# Mutating a minibinder against a Crp/Fnr family regulator

A valine in a target loop, a small hydrophobic side chain following a run of polar ones, was the landmark of this binding site. The target was a Crp/Fnr family transcriptional regulator from Lactobacillales, and the binder was a helical miniprotein of 94 residues. Nothing was measured at the bench: every structure and every effect on binding came from a computational prediction.

Target sequence: MLAQDKINDLRQFDLFKELDCQTLEQIVPYFTKRLYKRNEVVYATNTEARYFLFVLTGKVKIFRLSELGNEQIIRMIAPMEFTGELALFEGIRKAHAVAMVKSEIYLIENQQFKQLLVDYPQLSLKMIEALSQRLHASEEQSMLLSTCTAKDRLFNFICKEAELVNGHRIFYHEETKRFLAGFLGMSSETLSRSLHQLADEGKIKEQHNHQIEVFC

Starting binder: GEEELRETAEEIDERFEALQEKAEAGRERRRRSGYETEAEREERAELNFELAQIYLEYKAALDENDDLEDTELYQEFAARSQQRNRELIAILND

Predicted structure:
């Protein structure tokens, strides 16, 4: 019953979904599911990294704090994705991880997970593919931060995420200007100023209901 | 409101103070002995974990009360919390 539930859960992850049932039965005992509340720390910077983590449901934010206390968001971890890879070999967490909503997360000890990667090379290939995609995303972010102003980064992001609704490009920013600022590498105050500048330039039009029309 | 923010600020201050006492005691032991046992390393990790939780709580309080950001209460809470967070990070990593 609980073992079958774990098998069903693990099969949803790309890493494990092609494993046969017998193999899944063999590895399931190494995984423990934990529930995290909204805003609960999953792991913290400068702590020992004992576990590799797979997010089944919910959402996890990975971030660091600058010297001034501002968040620099590294990544959001969606369902069916993993985290903890940066400390897999180094043993010390280099970032905070927090559950943004109620989340179900599977934990496996790093030593056990590394052994699985050795025992099942197809998992290693899938890990390499996933890490390659993350590296590419990080390189794109680095280029953006080094070549664009805060205003330009905001405009490019809004244009990229806007949806076409009845002939208008609408960006929905339902709640977290603080989150958006952290993701784009700027303070909340800089974000507000950048929004004003873009509106003054005619590049966006703020609307009620947390919507922004953008003119790309 | 303002009363709720004051209550939260007091709770956060108490948690920072308790954490500071433990963190300073740990730093003193490390400086005196020159090494860290496994039990001491685990304690320091727990304090780092607790500090991260305090950080999230005071940031949430500031976010929820941004309509009060011009008040002295809000500004003092933000500045004190940021300063204590920075100080504790330094103590725990010393």
């Amino acid at each position: 019953m609980l073992a079958q539930d774990k098998i069903n859960d693990l099969r949803q992850f790309d890493l494990f979904k092609e494993l046969d049932c017998q193999t899944l039965e063999q590895i399931v005992p190494y995984f423990t599911k934990r529930l995290y509340k909204r805003n609960e720390v999953v792991y913290a910077t400068n702590t020992e990294a004992r576990y590799f983590l797979f997010v089944l449901t919910g959402k996890v934010k990975i971030f660091r704090l600058s010297e001034l206390g501002n968040e620099q968001i590294i990544r959001m971890i969606a369902p069916m994705e993993f985290t903890g890879e940066l400390a897999l070999f180094e043993g010390i967490r280099k970032a905070h991880a927090v559950a943004m909503v109620k989340s179900e997360i599977y934990l496996i000890e790093n030593q056990q997970f590394k052994q699985l990667l050795v025992d099942y090379p197809q998992l290693s290939l899938k890990m390499i593919e996933a890490l390659s995609q993350r590296l590419h995303a990080s390189e794109e972010q680095s280029m953006l931060l080094s070549t664009c102003t805060a205003k330009d980064r905001l405009f490019n992001f809004i244009c990229k995420e806007a949806e076409l609704v009845n002939g208008h490009r609408i960006f929905y920013h339902e709640e977290t200007k603080r989150f958006l600022a952290g993701f784009l590498g700027m303070s909340s105050e800089t974000l507000s100023r950048s929004l004003h500048q873009l509106a003054d330039e005619g590049k966006i039009k703020e609307q009620h209901n947390h919507q922004i029309e953008v003119f790309c | 409101g303002e009363e709720e923010l004051r209550e939260t600020a007091e709770e956060i201050d108490e948690r920072f103070e308790a954490l500071q006492e433990k963190a300073e005691a740990g730093r003193e032991r490390r400086r005196r002995s020159g090494y860290e046992t496994e039990a001491e390393r685990e304690e320091r990790a727990e304090l780092n974990f607790e500090l991260a939780q305090i950080y999230l709580e005071y940031k949430a309080a500031l976010d929820e009360n941004d309509d009060l950001e011009d008040t002295e209460l809000y500004q003092e809470f933000a500045a004190r919390s940021q300063q204590r967070n920075r100080e504790l990070i330094a103590i725990l990593n010393d």

That valine was target V41. In the starting model, binder helix 2 laid F49, A52 and Q53 against it and continued past target F63 and V98 toward R178, while binder helix 3 reached the target loop containing E67 and L68. Each variant was made from, and compared with, the best design so far, called the parent. All mutations were in the binder.

## Variant 1: E42->L + L56->D

On helix 2, E42 formed a salt bridge with target R50, and L56 rested against target N39 and V98. The double mutant was predicted to bind far more weakly. It could not be placed reliably on the target. Forcing a carboxylate against a partly hydrophobic surface was a plausible cause, although the two mutations were not tested separately.

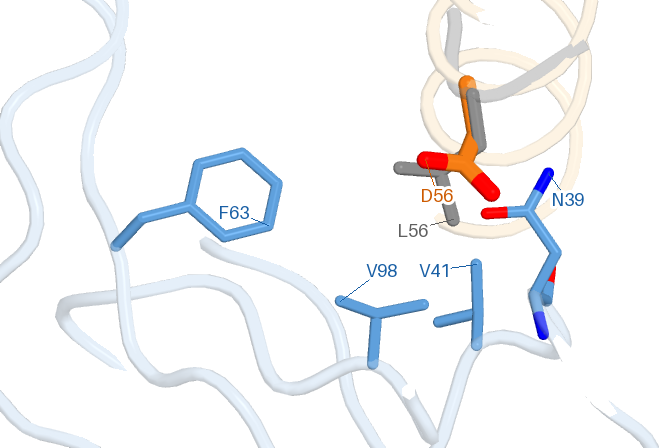
L56->D laid onto the parent's pose, with the old side chain in gray, the new one in orange, and target N39, V41, F63 and V98 in blue. In every panel, a dashed line is a polar contact in that particular model; the description keeps to bonds found in a majority of the models.

## Variant 2: Q53->F

Binder Q53 hydrogen-bonded to the backbone of target N39 and V41 and also lay against V41. With phenylalanine there, predicted binding was much weaker, and no trustworthy arrangement of the complex emerged. A phenyl ring cannot replace the hydrogen bonds of an amide, and its bulk probably crowded the loop as well.

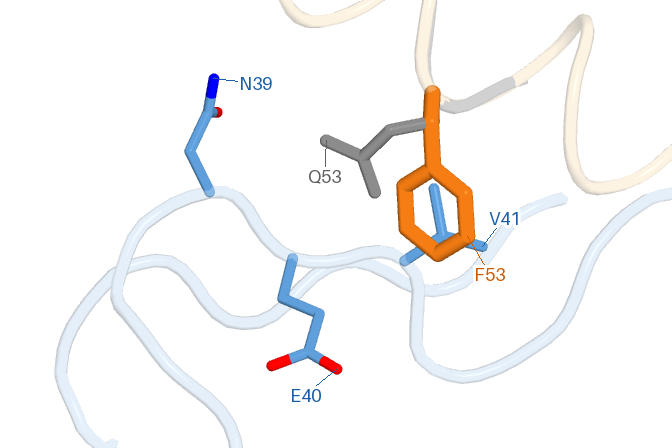
Q53->F laid onto the parent's pose, beside target N39, E40 and V41.

## Variant 3: A18->E

A18, on helix 1, had no lasting contact with the target. Glutamate left predicted binding about the same. It found no partner either, as might be expected away from the interface. Elsewhere, binder R86 lost its hydrogen bond to the backbone of target E67 at no apparent cost.

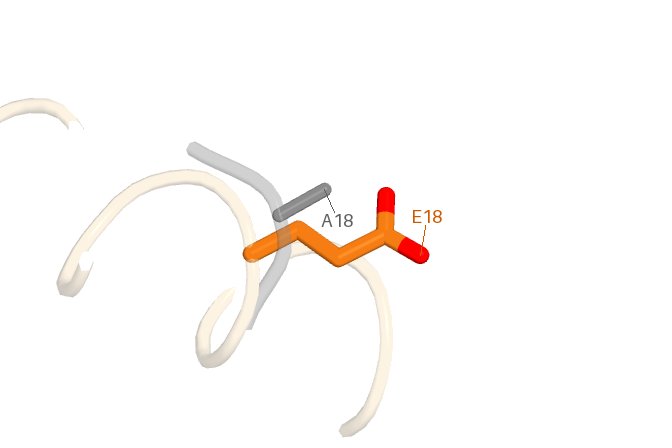
A18->E, with no target residue near enough to be drawn.

## Variant 4: L56->Y + Q82->K

L56 sat against target N39 and V98, while Q82, on helix 3, hydrogen-bonded to the backbone of target L68. This variant was predicted to bind more weakly, and its position on the target was uncertain. Tyrosine may have been too large for the space, or lysine may have been a poor substitute for the glutamine amide. Neither could be blamed alone.

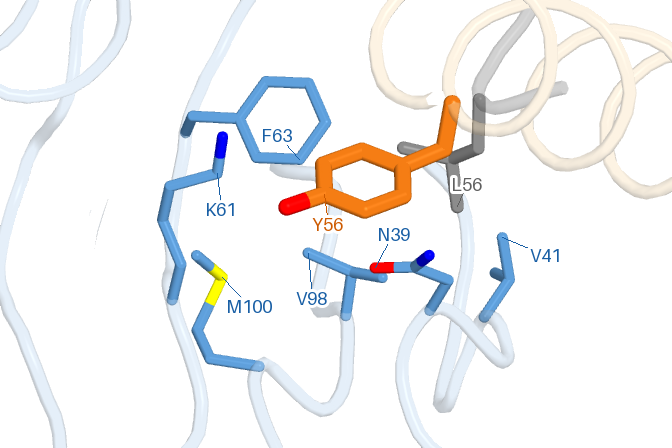
L56->Y among target N39, V41, K61, F63, V98 and M100.

## Variant 5: Y55->E

The ring of Y55, on helix 2, covered target strand residues F63 and L65, and the residue also hydrogen-bonded to target E71. Glutamate weakened predicted binding and left no dependable pose. It likely did harm in two ways, removing an aromatic surface from a hydrophobic patch and bringing a negative charge toward E71.

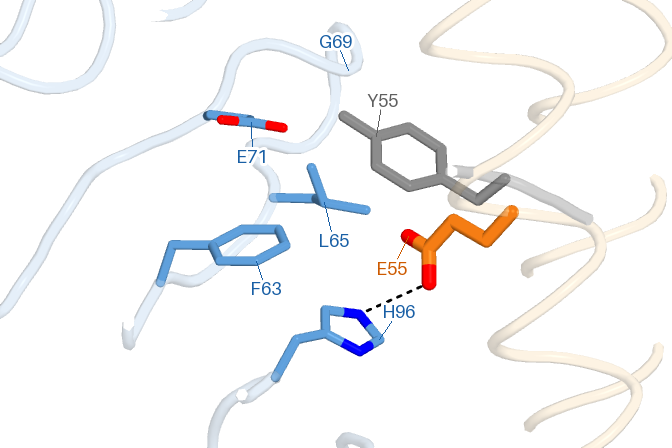
Y55->E with target F63, L65, G69, E71 and H96.

## Variant 6: D63->T

D63, late in helix 2, made a salt bridge with target R178. The threonine variant was predicted to bind about as tightly as the parent. T63 only grazed target T176, and binder L56 gained a backbone hydrogen bond to target N39. The salt bridge seemed dispensable, as ion pairs open to water often are.

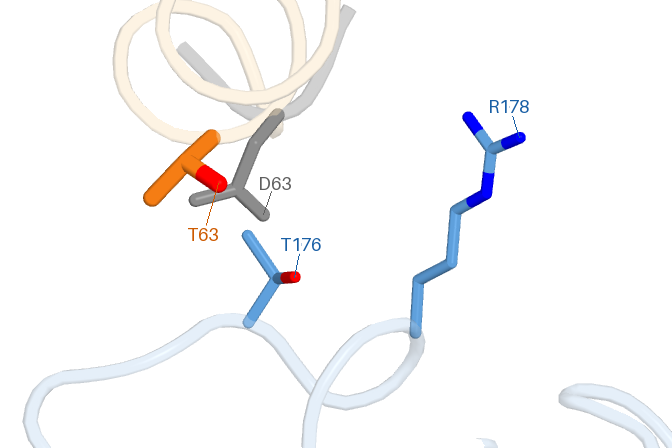
D63->T near target T176 and R178.

## Variant 7: N48->S

N48, on helix 2, brushed the target loop from A44 to T47. Shortening it to serine made no appreciable difference to predicted binding. S48 still skimmed target A44, T45 and N46. Binder Q82 gained a hydrogen bond to target N70, while binder A52 lost its packing with target V41 and binder R86 its bond to target E67. Position 48 appeared to contribute little.

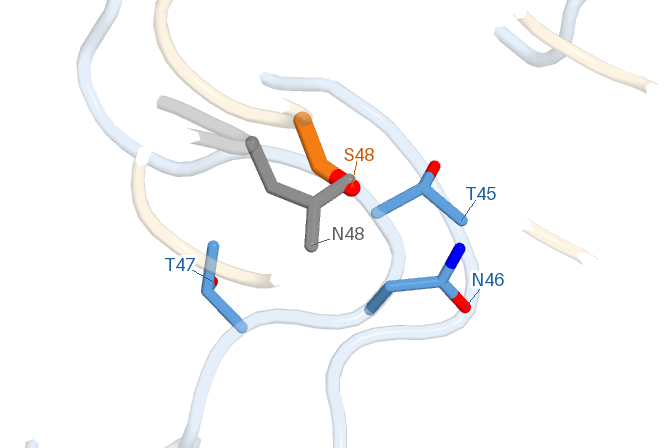
N48->S alongside target T45, N46 and T47.

## Variant 8: E42->K

This mutation reversed the charge of E42, the salt-bridge partner of target R50. Predicted affinity held steady. K42 made no persistent contact, and the bond from binder R86 to target E67 was again absent. A flexible lysine could presumably turn away from the arginine, and the original ion pair seemed to be worth little.

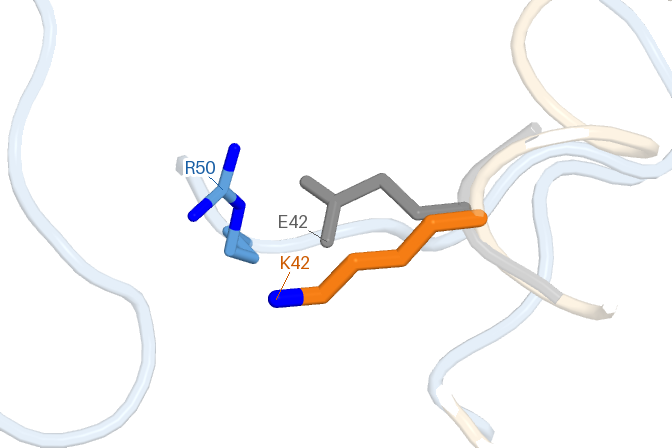
E42->K and target R50.

## Variant 9: L62->P

L62, within helix 2, made only glancing contact with target R178. The proline variant was predicted to bind more weakly, and the model could not settle on a docked position. Proline lacks the backbone NH that a helix needs for its hydrogen bonds, so it probably distorted the helix that carried most of the interface.

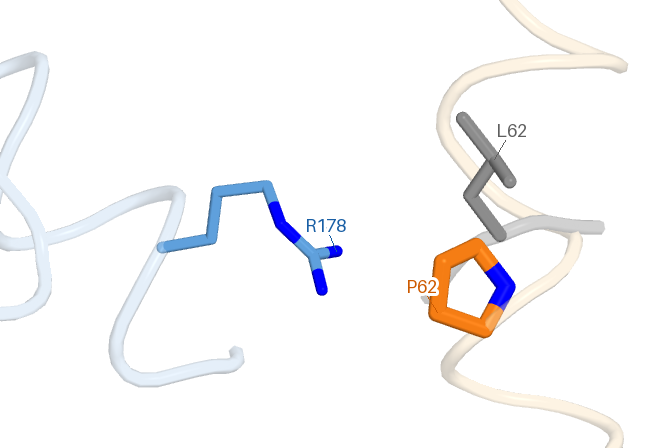
L62->P next to target R178.

## Variant 10: E42->S + F49->R

E42 paired with target R50, and F49 leaned on target V41. Replacing both left predicted binding essentially unchanged. S42 had no stable partner, but R49 lay against target V41 and A44, perhaps using its aliphatic stem in place of the ring. Binder L56 gained a backbone hydrogen bond to target N39, while the binder's A52 and R86 lost their contacts with target V41 and E67, respectively. The starting design remained the parent.

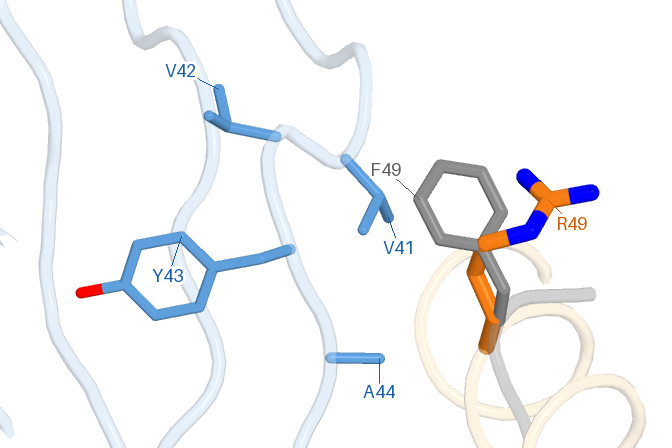
F49->R beside target V41, V42, Y43 and A44.

## Variant 11: L56->V

L56, in contact with target N39 and V98, was this time mutated alone. The variant was predicted to bind far more tightly and became the parent.

V56 kept both contacts and added target V41. Further along the helix, binder D63 came against target T176 and binder E64 formed a salt bridge with target R38, although binder R86 lost its bond to target E67. That a smaller side chain brought new contacts suggested that leucine had held the helix slightly off the surface. A preference for a compact hydrophobic residue also fitted the weaker predictions for the variants containing aspartate or tyrosine here.

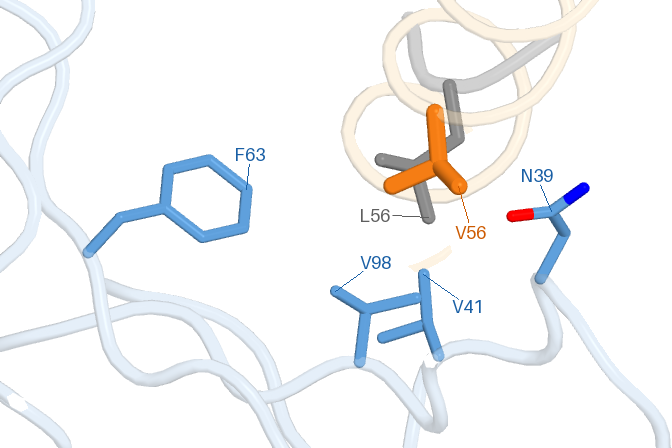
L56->V among target N39, V41, F63 and V98.

## Variant 12: E57->D

E57, next to the new valine, had no consistent contact with the target. Predicted binding tightened with aspartate, and the mutation was carried forward alongside V56. D57 lightly touched target N39, and binder K59 now lay against target R178. The mutation kept the charge and removed one methylene group; these modest contact changes did not clearly explain the gain.

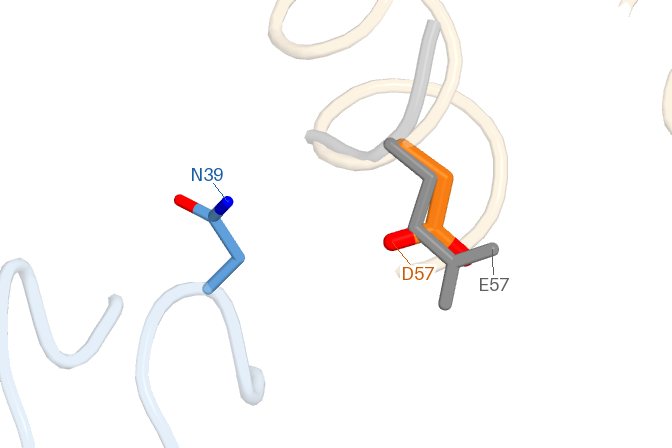
E57->D near target N39.

## Variant 13: F49->R

In the current parent, F49 rested on target V41 and A44. The arginine variant was predicted to bind more weakly. R49 made only faint contacts with target V41 through A44 and with T47, and binder V56 lost its packing against V41.

The same mutation had been tolerated in variant 10, together with E42->S and on the starting design. One reading was that arginine could stand in for the ring in that earlier interface but fitted less well once the helix was seated differently. A neutral result need not transfer between parents.

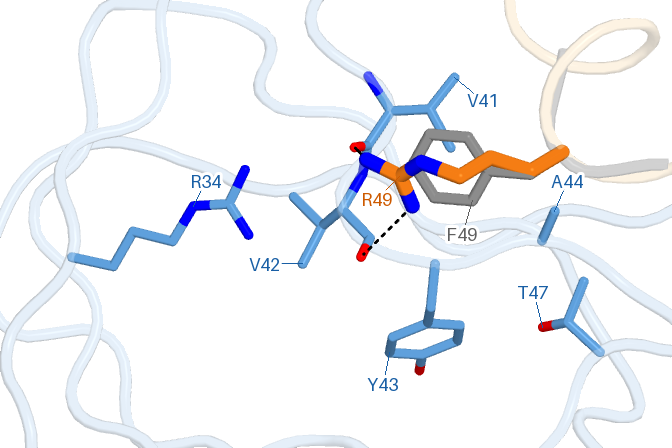
F49->R with target R34, V41, V42, Y43, A44 and T47.

## Variant 14: K59->Q + N85->T

K59 lay against target R178, putting like charges close together, and N85, on helix 3, just reached target L65. Together the mutations gave tighter predicted binding, and both passed into the parent.

Q59 touched R178 only lightly, and T85 grazed target L65 and G69. Binder Y55 gained packing with target E71, binder V56 traded target V41 for F63, and binder Q82 hydrogen-bonded to target N70. The hydrogen bond from binder N93 to target N46 disappeared. Relief of charge repulsion was an attractive explanation, but the share due to each mutation remained unknown.

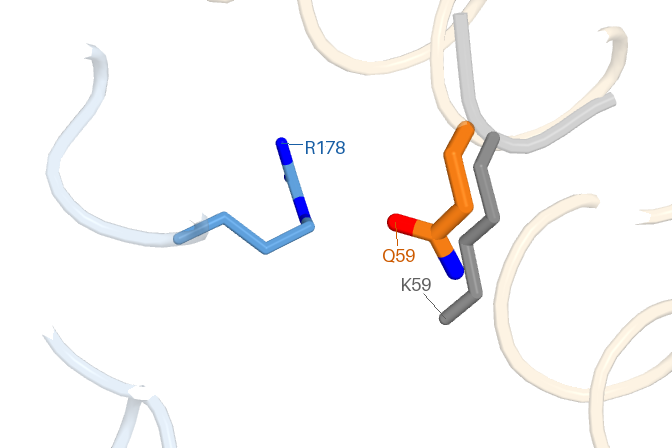
K59->Q beside target R178.

## Variant 15: R86->Q

R86, on helix 3, now rested against target L68. The variant was predicted to bind neither more tightly nor more weakly, so the parent was retained. Q86 preserved the contact, which suggested that it needed a stretch of side chain more than a positive charge. The salt bridge between binder E64 and target R38 was lost without an evident penalty.

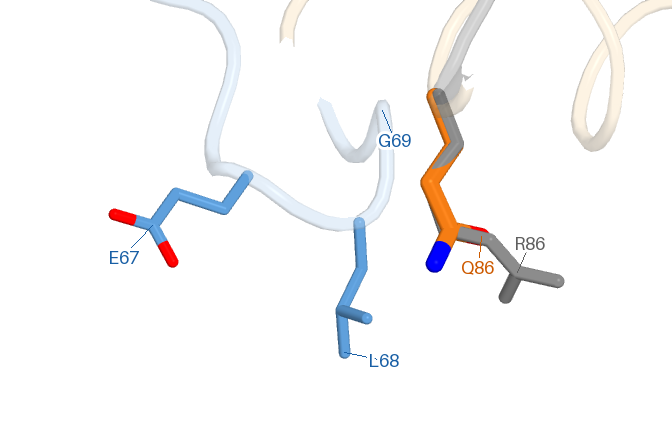
R86->Q by target E67, L68 and G69.

## Variant 16: D63->T

In this parent, D63 both contacted target T176 and formed a salt bridge with target R178. As on the starting design, threonine had little effect on predicted binding, and it was not adopted. T63 stayed against T176 without the ion pair, a further hint that the charge was optional.

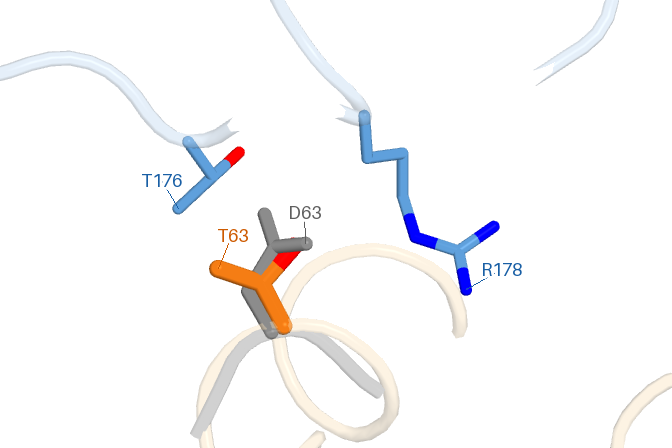
D63->T with target T176 and R178.

## Variant 17: F49->I + Y55->N

F49 covered target V41, Y43 and A44, while Y55 lay across target F63, L65 and E71 and hydrogen-bonded to E71. Without these two rings, the binder was predicted to bind far more weakly.

I49 contacted target A44 and T47, and N55 retained only L65. Binder V56 lost target F63, and binder E64 lost its salt bridge with target R38. New contacts from binder Q82 to target G69 and from binder N93 to target N46 did not compensate. The smaller side chains probably left hydrophobic surface uncovered, though their separate costs were not resolved.

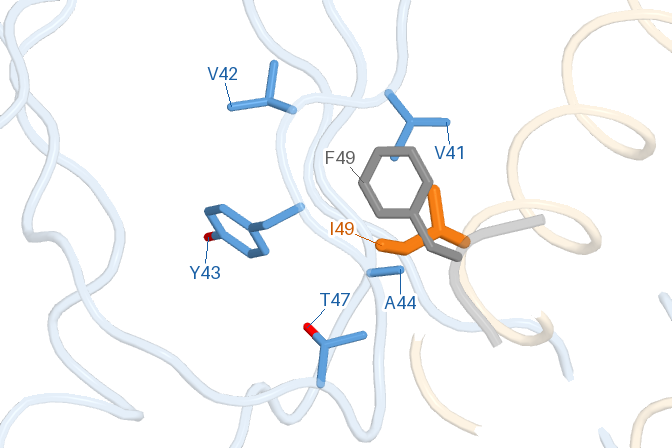
F49->I beside target V41, V42, Y43, A44 and T47.

## The final design: L56->V + E57->D + K59->Q + N85->T

Variant 14 was the best design overall. It was predicted to bind far more tightly than the starting binder, and its interface was modelled with confidence.

Final binder: GEEELRETAEEIDERFEALQEKAEAGRERRRRSGYETEAEREERAELNFELAQIYVDYQAALDENDDLEDTELYQEFAARSQQRTRELIAILND

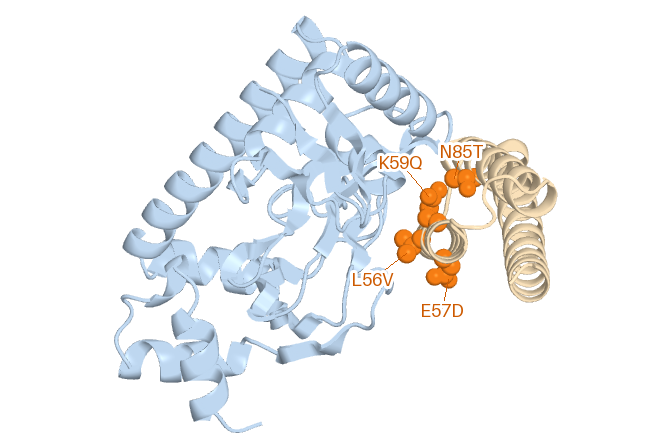
The whole final complex, with the target in pale blue, the binder in pale orange, and the side chains that differ from the start as orange spheres.

## What this target wanted from a binder

The predictions favored an unbroken helix 2, with positions 49, 53, 55 and 56 carrying the interface. They favored phenylalanine at 49 over target V41, Y43 and A44; glutamine at 53 to hydrogen-bond with the backbone of target N39 and V41; and tyrosine at 55 to cover target F63 and L65 while bonding to E71. The clearest gain came from a compact hydrophobic valine at 56, against target N39, F63 and V98.

Around that core, the predictions favored aspartate at 57 and the combination of a neutral glutamine at 59, near target R178, with threonine at 85. Binder Q82 supplied hydrogen bonds to target L68 and N70, although its importance was never isolated. The charges at binder positions 42, 63 and 86 appeared optional.

The changes to avoid, judging by predicted binding, were a bulky ring at 53, an acid at 55, proline within helix 2 and, in the tighter interface, arginine at 49. Double mutants also cautioned against a charged or large residue at 56 and against giving up the rings at 49 and 55 together.